Side-chain replacements in a nanobody against a molybdopterin synthase sulfur carrier subunit

A largely helical surface that mixes small nonpolar residues with charged ones poses a problem of balance: a binder has to cover the nonpolar parts while leaving the charges either partnered or in water. The target here is the molybdopterin synthase sulfur carrier subunit from Micrococcales, and the binder is a 126-residue nanobody. All structures and effects on binding are a model's predictions, plausible estimates that have not been measured.

Target sequence: MATVTVRYFAAARAAAGGLDQETVEADTPESAFAALVATHGPELARVVGISSYLLDGVSLSREALGERVVGAVRIDVLPPFAGG

Starting nanobody, numbered sequentially: QVQLVESGGGLVQAGDSLRLSCAASGRTSSLQTMAWFRQAPGKEREFVAAINLSSGSTYYADSVRGRFTISKDNAKNTVNLRMNSLKSEDTAIYYCAAANYWPFGLYNEPGEYDYWGQGTQVTVSS

Computed backbone of the complex, before any changes:
Amino acid sequence: MATVTVRYFAAARAAAGGLDQETVEADTPESAFAALVATHGPELARVVGISSYLLDGVSLSREALGERVVGAVRIDVLPPFAGG
Amino acid sequence: QVQLVESGGGLVQAGDSLRLSCAASGRTSSLQTMAWFRQAPGKEREFVAAINLSSGSTYYADSVRGRFTISKDNAKNTVNLRMNSLKSEDTAIYYCAAANYWPFGLYNEPGEYDYWGQGTQVTVSS
């Protein structure tokens, strides 16, 4: 179980009700996101799901979202550039 | 954009096994989730199984856990549903669904899926 602080940028902040960040207890980044999606709803799922991520400032791949984290960590959610 | 084509449905006896396949074509490189839903006559479409294509993690409805297996095969863009120990209550049209993101805890919600196949009929007799 880790203390996970998720920082929201751009569209992710809008989908999280305007919050800049939230903290949850979770074992993995994926379970942290699942808890936040349960709070905020499907728009957050879509935005977070298409975003890139940093774990304590280091690139975190989608394949690694299921890996355990420990202690206190920060995840930045960086939505892609909107085309158009 | 993405087309999904199910195959492998048919008429079988209770206790039999059956394997469904879903082939994805078009802009498939961005797909992150594939899933199976089913719909029996007069009922709402219900979740069967999902796979996170990036992590390989799989999720199942309670009614099929231990009997059905969702898997991504080596040919990429194809997802299979192996159905063992089939029961009459498994009779339904089985739909493949896909999305460009992993919906986390909402993987069992049809509204999270952007692409749908036309379905394949599975009928389990007796």
């Amino acid at each position: 179980m880790a203390t996970v602080t998720v920082r929201y940028f751009a569209a992710a902040r809008a989908a999280a009700g305007g919050l800049d960040q939230e903290t949850v207890e979770a074992d993995t980044p994926e379970s942290a996101f699942a808890a936040l999606v349960a709070t905020h709803g499907p728009e957050l799922a879509r935005v977070v799901g298409i975003s890139s991520y940093l774990l304590d400032g280091v690139s975190l791949s989608r394949e690694a979202l299921g890996e355990r984290v420990v202690g206190a960590v920060r995840i930045d959610v960086l939505p892609p550039f909107a085309g158009g | 954009q993405v087309q999904l084509v199910e195959s492998g449905g048919g008429l079988v006896q209770a206790g039999d096994s059956l394997r469904l396949s879903c082939a994805a074509s078009g802009r498939t490189s961005s797909l992150q989730t594939m899933a199976w839903f089913r719909q029996a006559p007069g009922k709402e479409r219900e979740f069967v199984a999902a796979i996170n294509l990036s992590s390989g993690s799989t999720y199942y409805a309670d009614s099929v856990r231990g009997r059905f297996t969702i898997s991504k095969d080596n040919a990429k863009n194809t997802v299979n549903l192996r159905m063992n120990s089939l029961k009459s209550e498994d009779t339904a049209i089985y739909y493949c669904a896909a999305a460009n993101y992993w919906p986390f805890g909402l993987y069992n919600e049809p509204g999270e899926y952007d692409y749908w196949g036309q379905g394949t009929q599975v009928t389990v007799s007796s």

In the binder's CDR3, Phe104 lies against target Glu30, Phe33, Ala34, Val37, Ala45, Val48 and Gly49. Binder Tyr101 covers target Ala45, Arg46 and Gly49, and binder Leu106 meets target Val37 and Pro42. Binder Trp102 and Tyr59 (CDR2) hydrogen-bond to target Glu30, binder Asp114 forms a salt bridge with target Arg46, and binder Ser54 (CDR2) rests on target Arg62 and Glu63. Every replacement is made in the binder and judged against the running best, initially this design.

Trial 1, Phe104Ser/Leu106His, is expected to reduce affinity greatly. Both original side chains cover nonpolar surface around target Val37, and with polar ones in their place the binder cannot be positioned reliably. Lost hydrophobic burial is a likely cause, though the two effects cannot be separated.

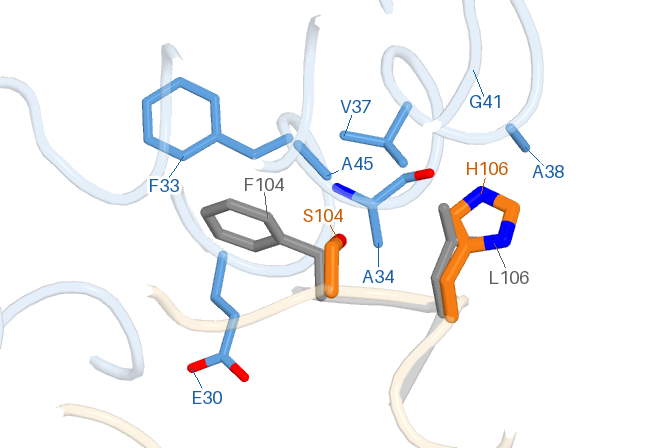
Phe104Ser/Leu106His laid onto the earlier pose near target Phe33, Val37 and Ala45, with old side chains gray, new ones orange and target residues blue. Each close-up shows one of several predicted models, with close polar atoms joined by dashes; the text goes by what most predictions agree on, which may be fewer bonds.

In trial 2, Tyr101Trp is expected to reduce affinity sharply. Tyrosine lies over target Ala45, Arg46 and Gly49, whereas tryptophan yields no dependable complex. Being aromatic is apparently not enough, and the larger indole may fit this surface poorly.

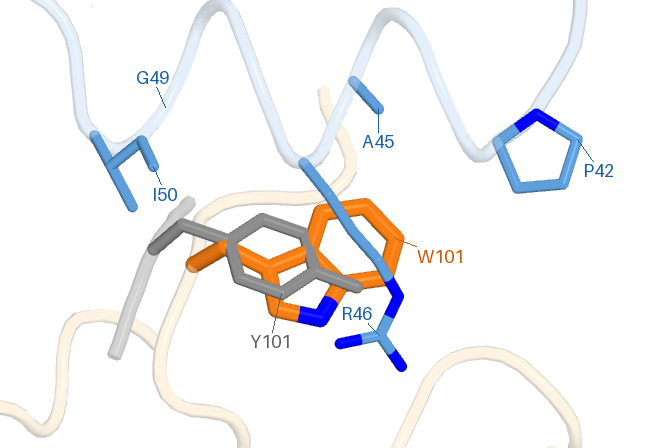
Tyr101Trp beside target Ala45, Arg46, Gly49 and Ile50.

Trial 3 makes Tyr101Phe/Asp114Gln, which is expected to reduce affinity by a wide margin. The pair removes the tyrosine hydroxyl and the charge that partners target Arg46, and the binding mode becomes uncertain. This trial cannot say which loss matters.

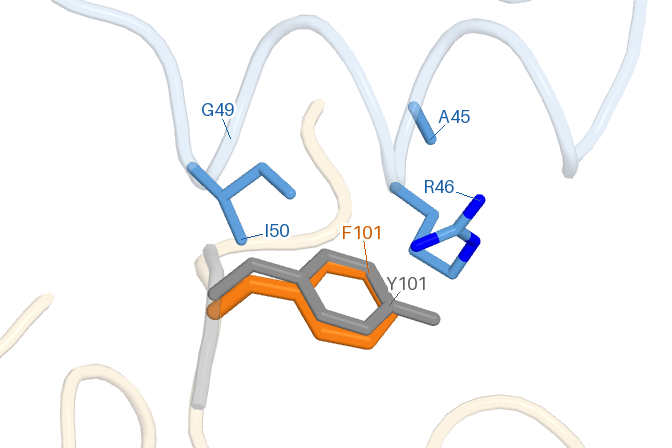
Tyr101Phe near target Ala45, Arg46 and Gly49.

Leu106Gly, in trial 4, is expected to reduce affinity greatly. Glycine has no side chain to set against target Val37 and Pro42, and it may also loosen the loop. No trustworthy pose emerges.

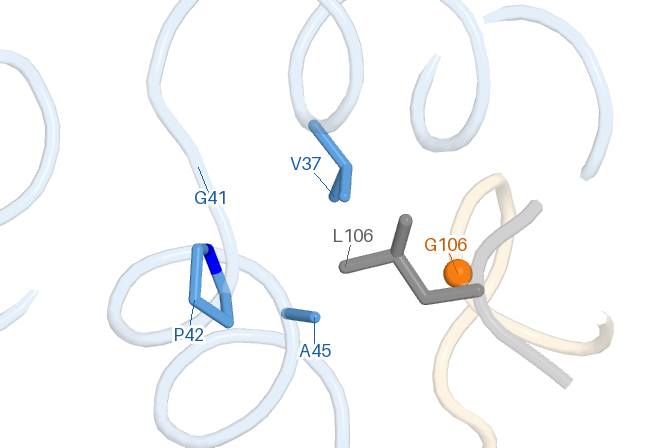
Leu106Gly next to target Val37 and Pro42.

With Gln32Glu/Phe104Ile, trial 5 is expected to reduce affinity steeply. Gln32, in the binder's CDR1, only grazes target Arg62, while Phe104 covers a broad patch that a smaller, branched side chain might not span. The variant's placement is unresolved, and either replacement could be responsible.

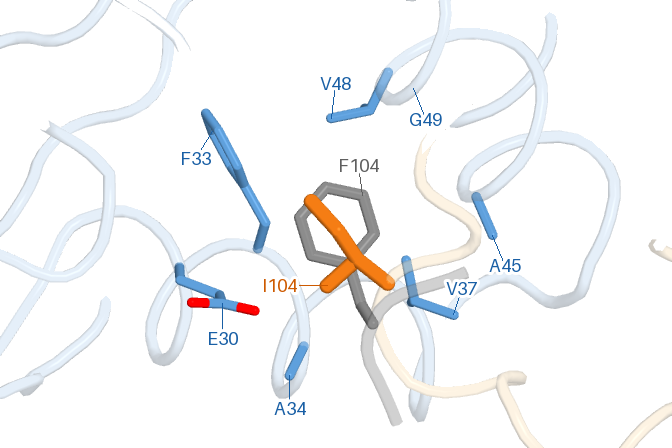
Phe104Ile among target Phe33, Ala34, Val37 and Val48.

Trial 6, Tyr101Asp, is expected to reduce affinity severely. An acid near target Arg46 could in principle form a salt bridge, but no reliable complex is predicted. The short, charged side chain probably cannot stand in for a ring over target Ala45 and Gly49.

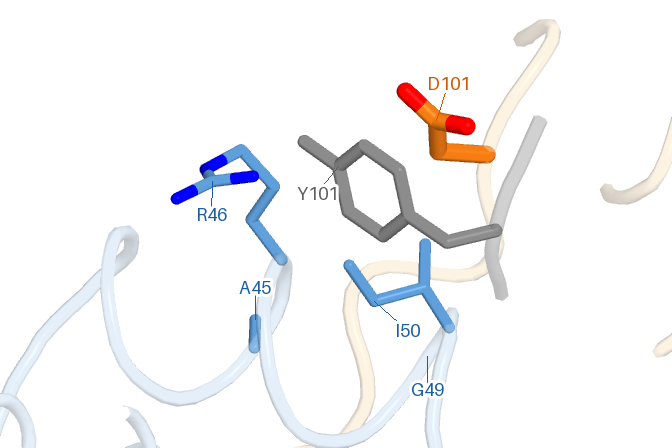
Tyr101Asp beside target Ala45, Arg46 and Gly49.

In trial 7, Leu106Ile is expected to reduce affinity greatly. The binding mode that sets leucine against target Val37 and Pro42 is no longer clearly predicted. Since the two side chains are isomers, shape is the likely issue: isoleucine branches closer to the backbone.

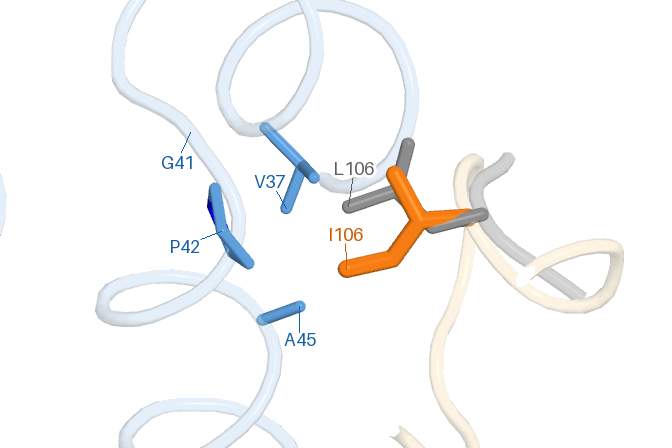
Leu106Ile near target Val37, Pro42 and Ala45.

Trial 8 tests Ser54His, and it is expected to reduce affinity. Histidine keeps serine's contacts with target Arg62 and Glu63 and adds a hydrogen bond to Glu63. Binder Gln32 also settles against Arg62 and hydrogen-bonds to the backbone of target Gly49. These gains do not explain the decline, and the running best is still the starting design.

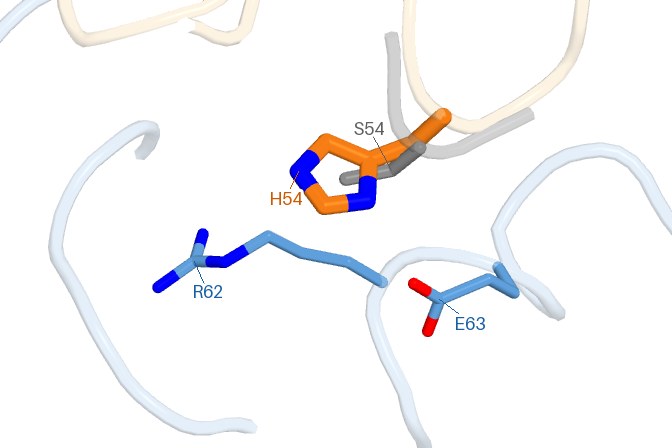
Ser54His with target Arg62 and Glu63.

Asp114Ala, in trial 9, is expected to enhance affinity and is carried forward. The salt bridge to target Arg46 disappears, and alanine makes no lasting contact with the target. The ion pair may not have repaid the cost of taking water from its charges. This also casts suspicion on Tyr101Phe in trial 3, although glutamine at 114 is untested alone.

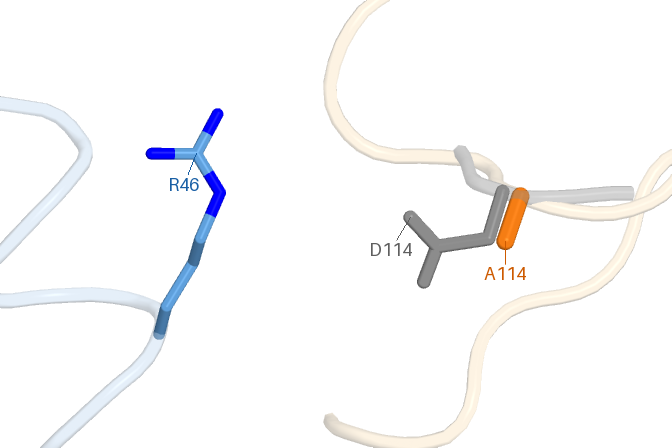
Asp114Ala and target Arg46.

Trial 10, Asn100Leu/Glu112Asp, is expected to reduce affinity sharply. In CDR3, binder Asn100 only brushes target Ile50, and binder Glu112 skims target Pro42 and Ala45, yet the variant cannot be placed with any certainty. Such light contacts do not account for this, so a change in loop shape is possible.

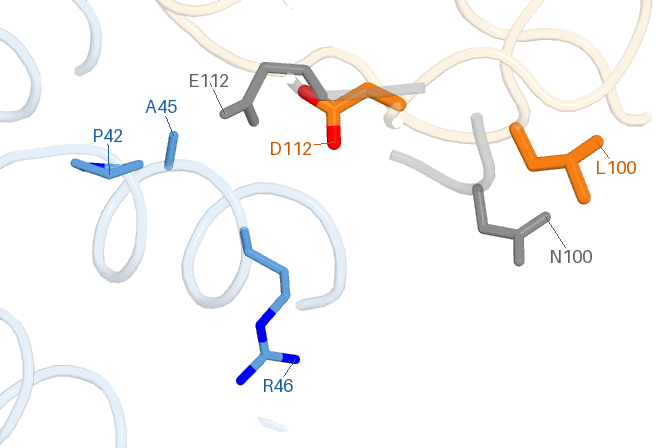
Asn100Leu/Glu112Asp near target Pro42, Ala45 and Arg46.

In trial 11, Ala99Leu is expected to enhance affinity, and it joins Asp114Ala in the running best. Neither side chain at this CDR3 position holds a contact with the target. The benefit is presumably indirect, perhaps from leucine filling space within the binder and steadying the loop.

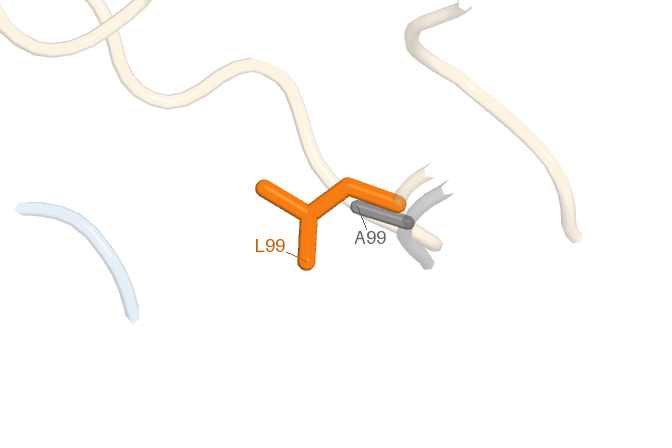
Ala99Leu, with no target residue close enough to be drawn.

Trial 12 introduces Tyr101Glu, which is expected to reduce affinity greatly. Tyrosine, now covering target Ile50 as well as Ala45, Arg46 and Gly49, gives way to a glutamate that just reaches Arg46. Binder Asn52, Ser55 and Ser57 gain hydrogen bonds to target Glu30, while binder Phe104 loses its contact there. As with aspartate, charge seems a poor substitute for the ring's coverage.

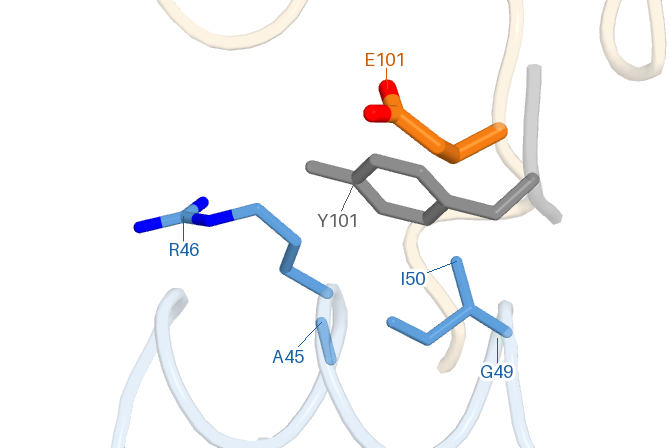
Tyr101Glu beside target Ala45, Arg46, Gly49 and Ile50.

Ser57Arg/Glu112Leu, in trial 13, is expected to enhance affinity, and both replacements enter the running best. Binder position 57, in CDR2, has no persistent target contact before or after, and position 112 stays at the fringe of target Pro42. The contacts leave the gain unexplained. A more positive binder might suit the target's nearby acids, but neither replacement can be credited alone.

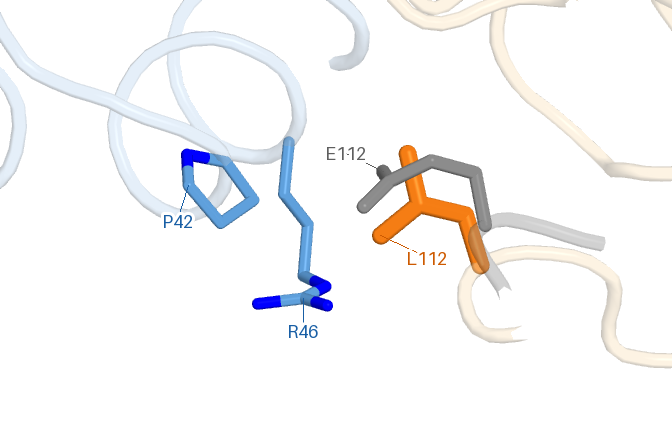
Glu112Leu near target Pro42 and Arg46.

Trial 14, Phe104Val, is expected to reduce affinity steeply. Valine retains target Glu30, Phe33 and Ala34 but loses Val37, Val48 and Gly49, suggesting that it is too small to span the patch. A new salt bridge from binder Arg57 to target Glu30 does not compensate.

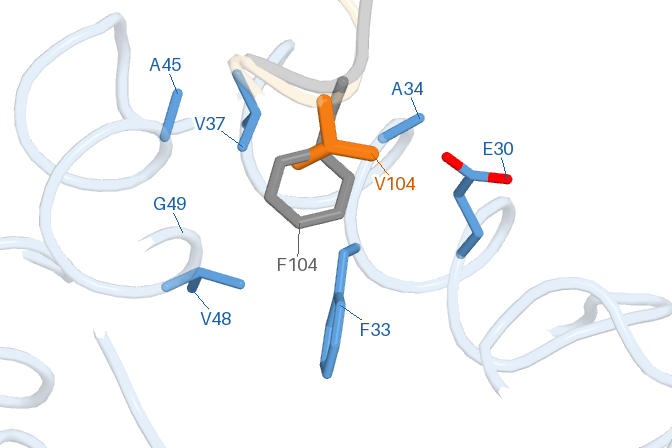
Phe104Val among target Glu30, Phe33, Ala34, Val37, Val48 and Gly49.

In trial 15, Trp102Asp/Phe104Asn is expected to reduce affinity severely. An acid replaces the hydrogen-bond donor to target Glu30, inviting repulsion, and a small amide replaces the ring on the nonpolar patch. Either could explain why no credible pose is found.

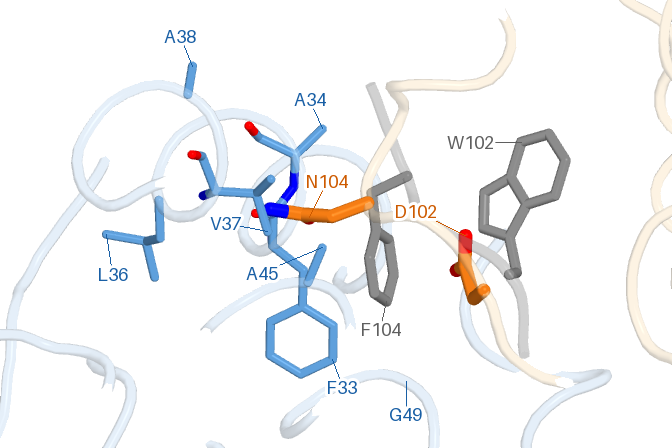
Trp102Asp/Phe104Asn laid onto the earlier pose near target Phe33, Ala34 and Val37.

Trial 16 makes Leu106Phe, which is expected to leave affinity about unchanged, and leucine stays. The ring keeps target Val37 and Pro42 and adds Gly41 and Ala45, while binder Phe104 gains Ala45 and binder Leu112 closes on Pro42. In exchange, binder Trp102 loses its hydrogen bond to target Glu30, and Phe104 leaves Glu30 and Gly49. Gains on one side of the site appear to offset losses on the other.

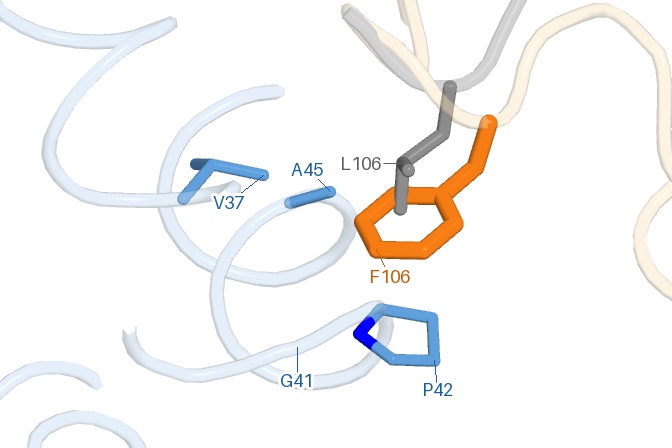
Leu106Phe with target Val37, Gly41, Pro42 and Ala45.

Asn52Thr/Trp102Tyr, in trial 17, is expected to reduce affinity greatly. Binder Asn52, in CDR2, lightly touches target Glu30, to which Trp102 hydrogen-bonds. Both new side chains can donate hydrogen bonds, yet the complex is poorly defined. Geometry may matter here, though the two replacements are not tested apart.

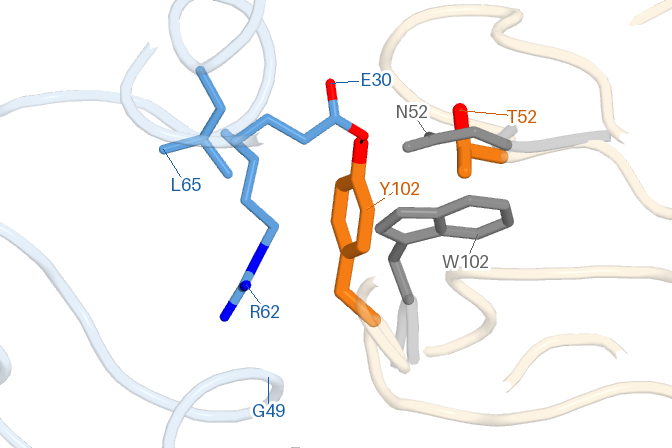
Asn52Thr/Trp102Tyr near target Glu30, Gly49 and Arg62.

Trial 18, Phe104Pro, is expected to reduce affinity sharply. Proline meets only target Phe33 and Ala45, giving up most of phenylalanine's footprint, while binder Arg57 comes to rest on target Gly66. Like valine, proline probably lacks the reach, and it also constrains the backbone.

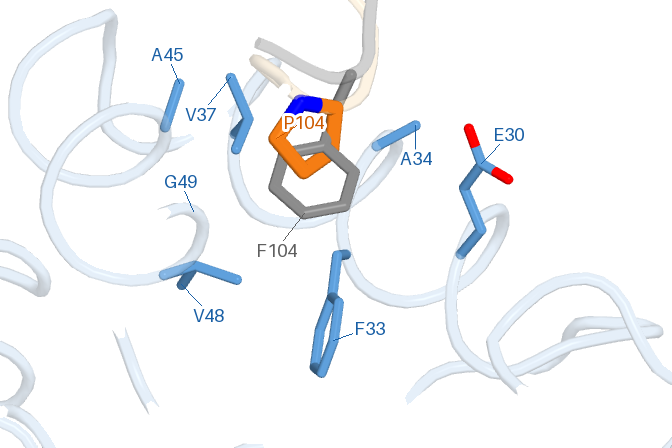
Phe104Pro among target Phe33, Val37, Ala45 and Val48.

The best design overall is that of trial 13, carrying Ser57Arg/Ala99Leu/Glu112Leu/Asp114Ala. It is expected to enhance affinity greatly relative to the start, and its interface is predicted with confidence.

Final sequence: QVQLVESGGGLVQAGDSLRLSCAASGRTSSLQTMAWFRQAPGKEREFVAAINLSSGRTYYADSVRGRFTISKDNAKNTVNLRMNSLKSEDTAIYYCAALNYWPFGLYNEPGLYAYWGQGTQVTVSS

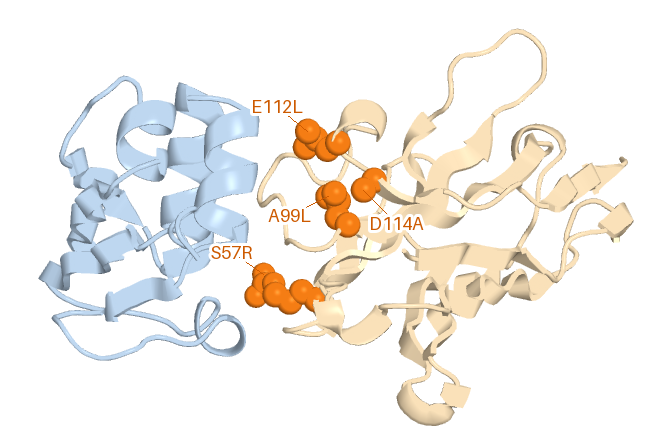
The final complex, with the target pale blue, the binder pale orange and side chains that differ from the start as orange spheres.

Against this target, the predictions favor an interface carried by binder positions 101, 102, 104 and 106. They favor phenylalanine at 104 to span the patch around target Phe33, Ala34, Val37 and Val48, and tyrosine at 101 to cover target Ala45, Arg46, Gly49 and Ile50. Position 106 takes leucine or phenylalanine against target Val37 and Pro42. Tryptophan at 102 supplies a hydrogen bond to target Glu30, although it is only ever replaced together with another residue.

The predicted gains lie outside this core: alanine in place of the acid at 114, leucine at 99, and arginine at 57 together with leucine at 112. The predictions disfavor small side chains at 104, acids or tryptophan at 101, glycine or isoleucine at 106, and histidine at 54. They also caution against trading close nonpolar coverage for extra hydrogen bonds or salt bridges.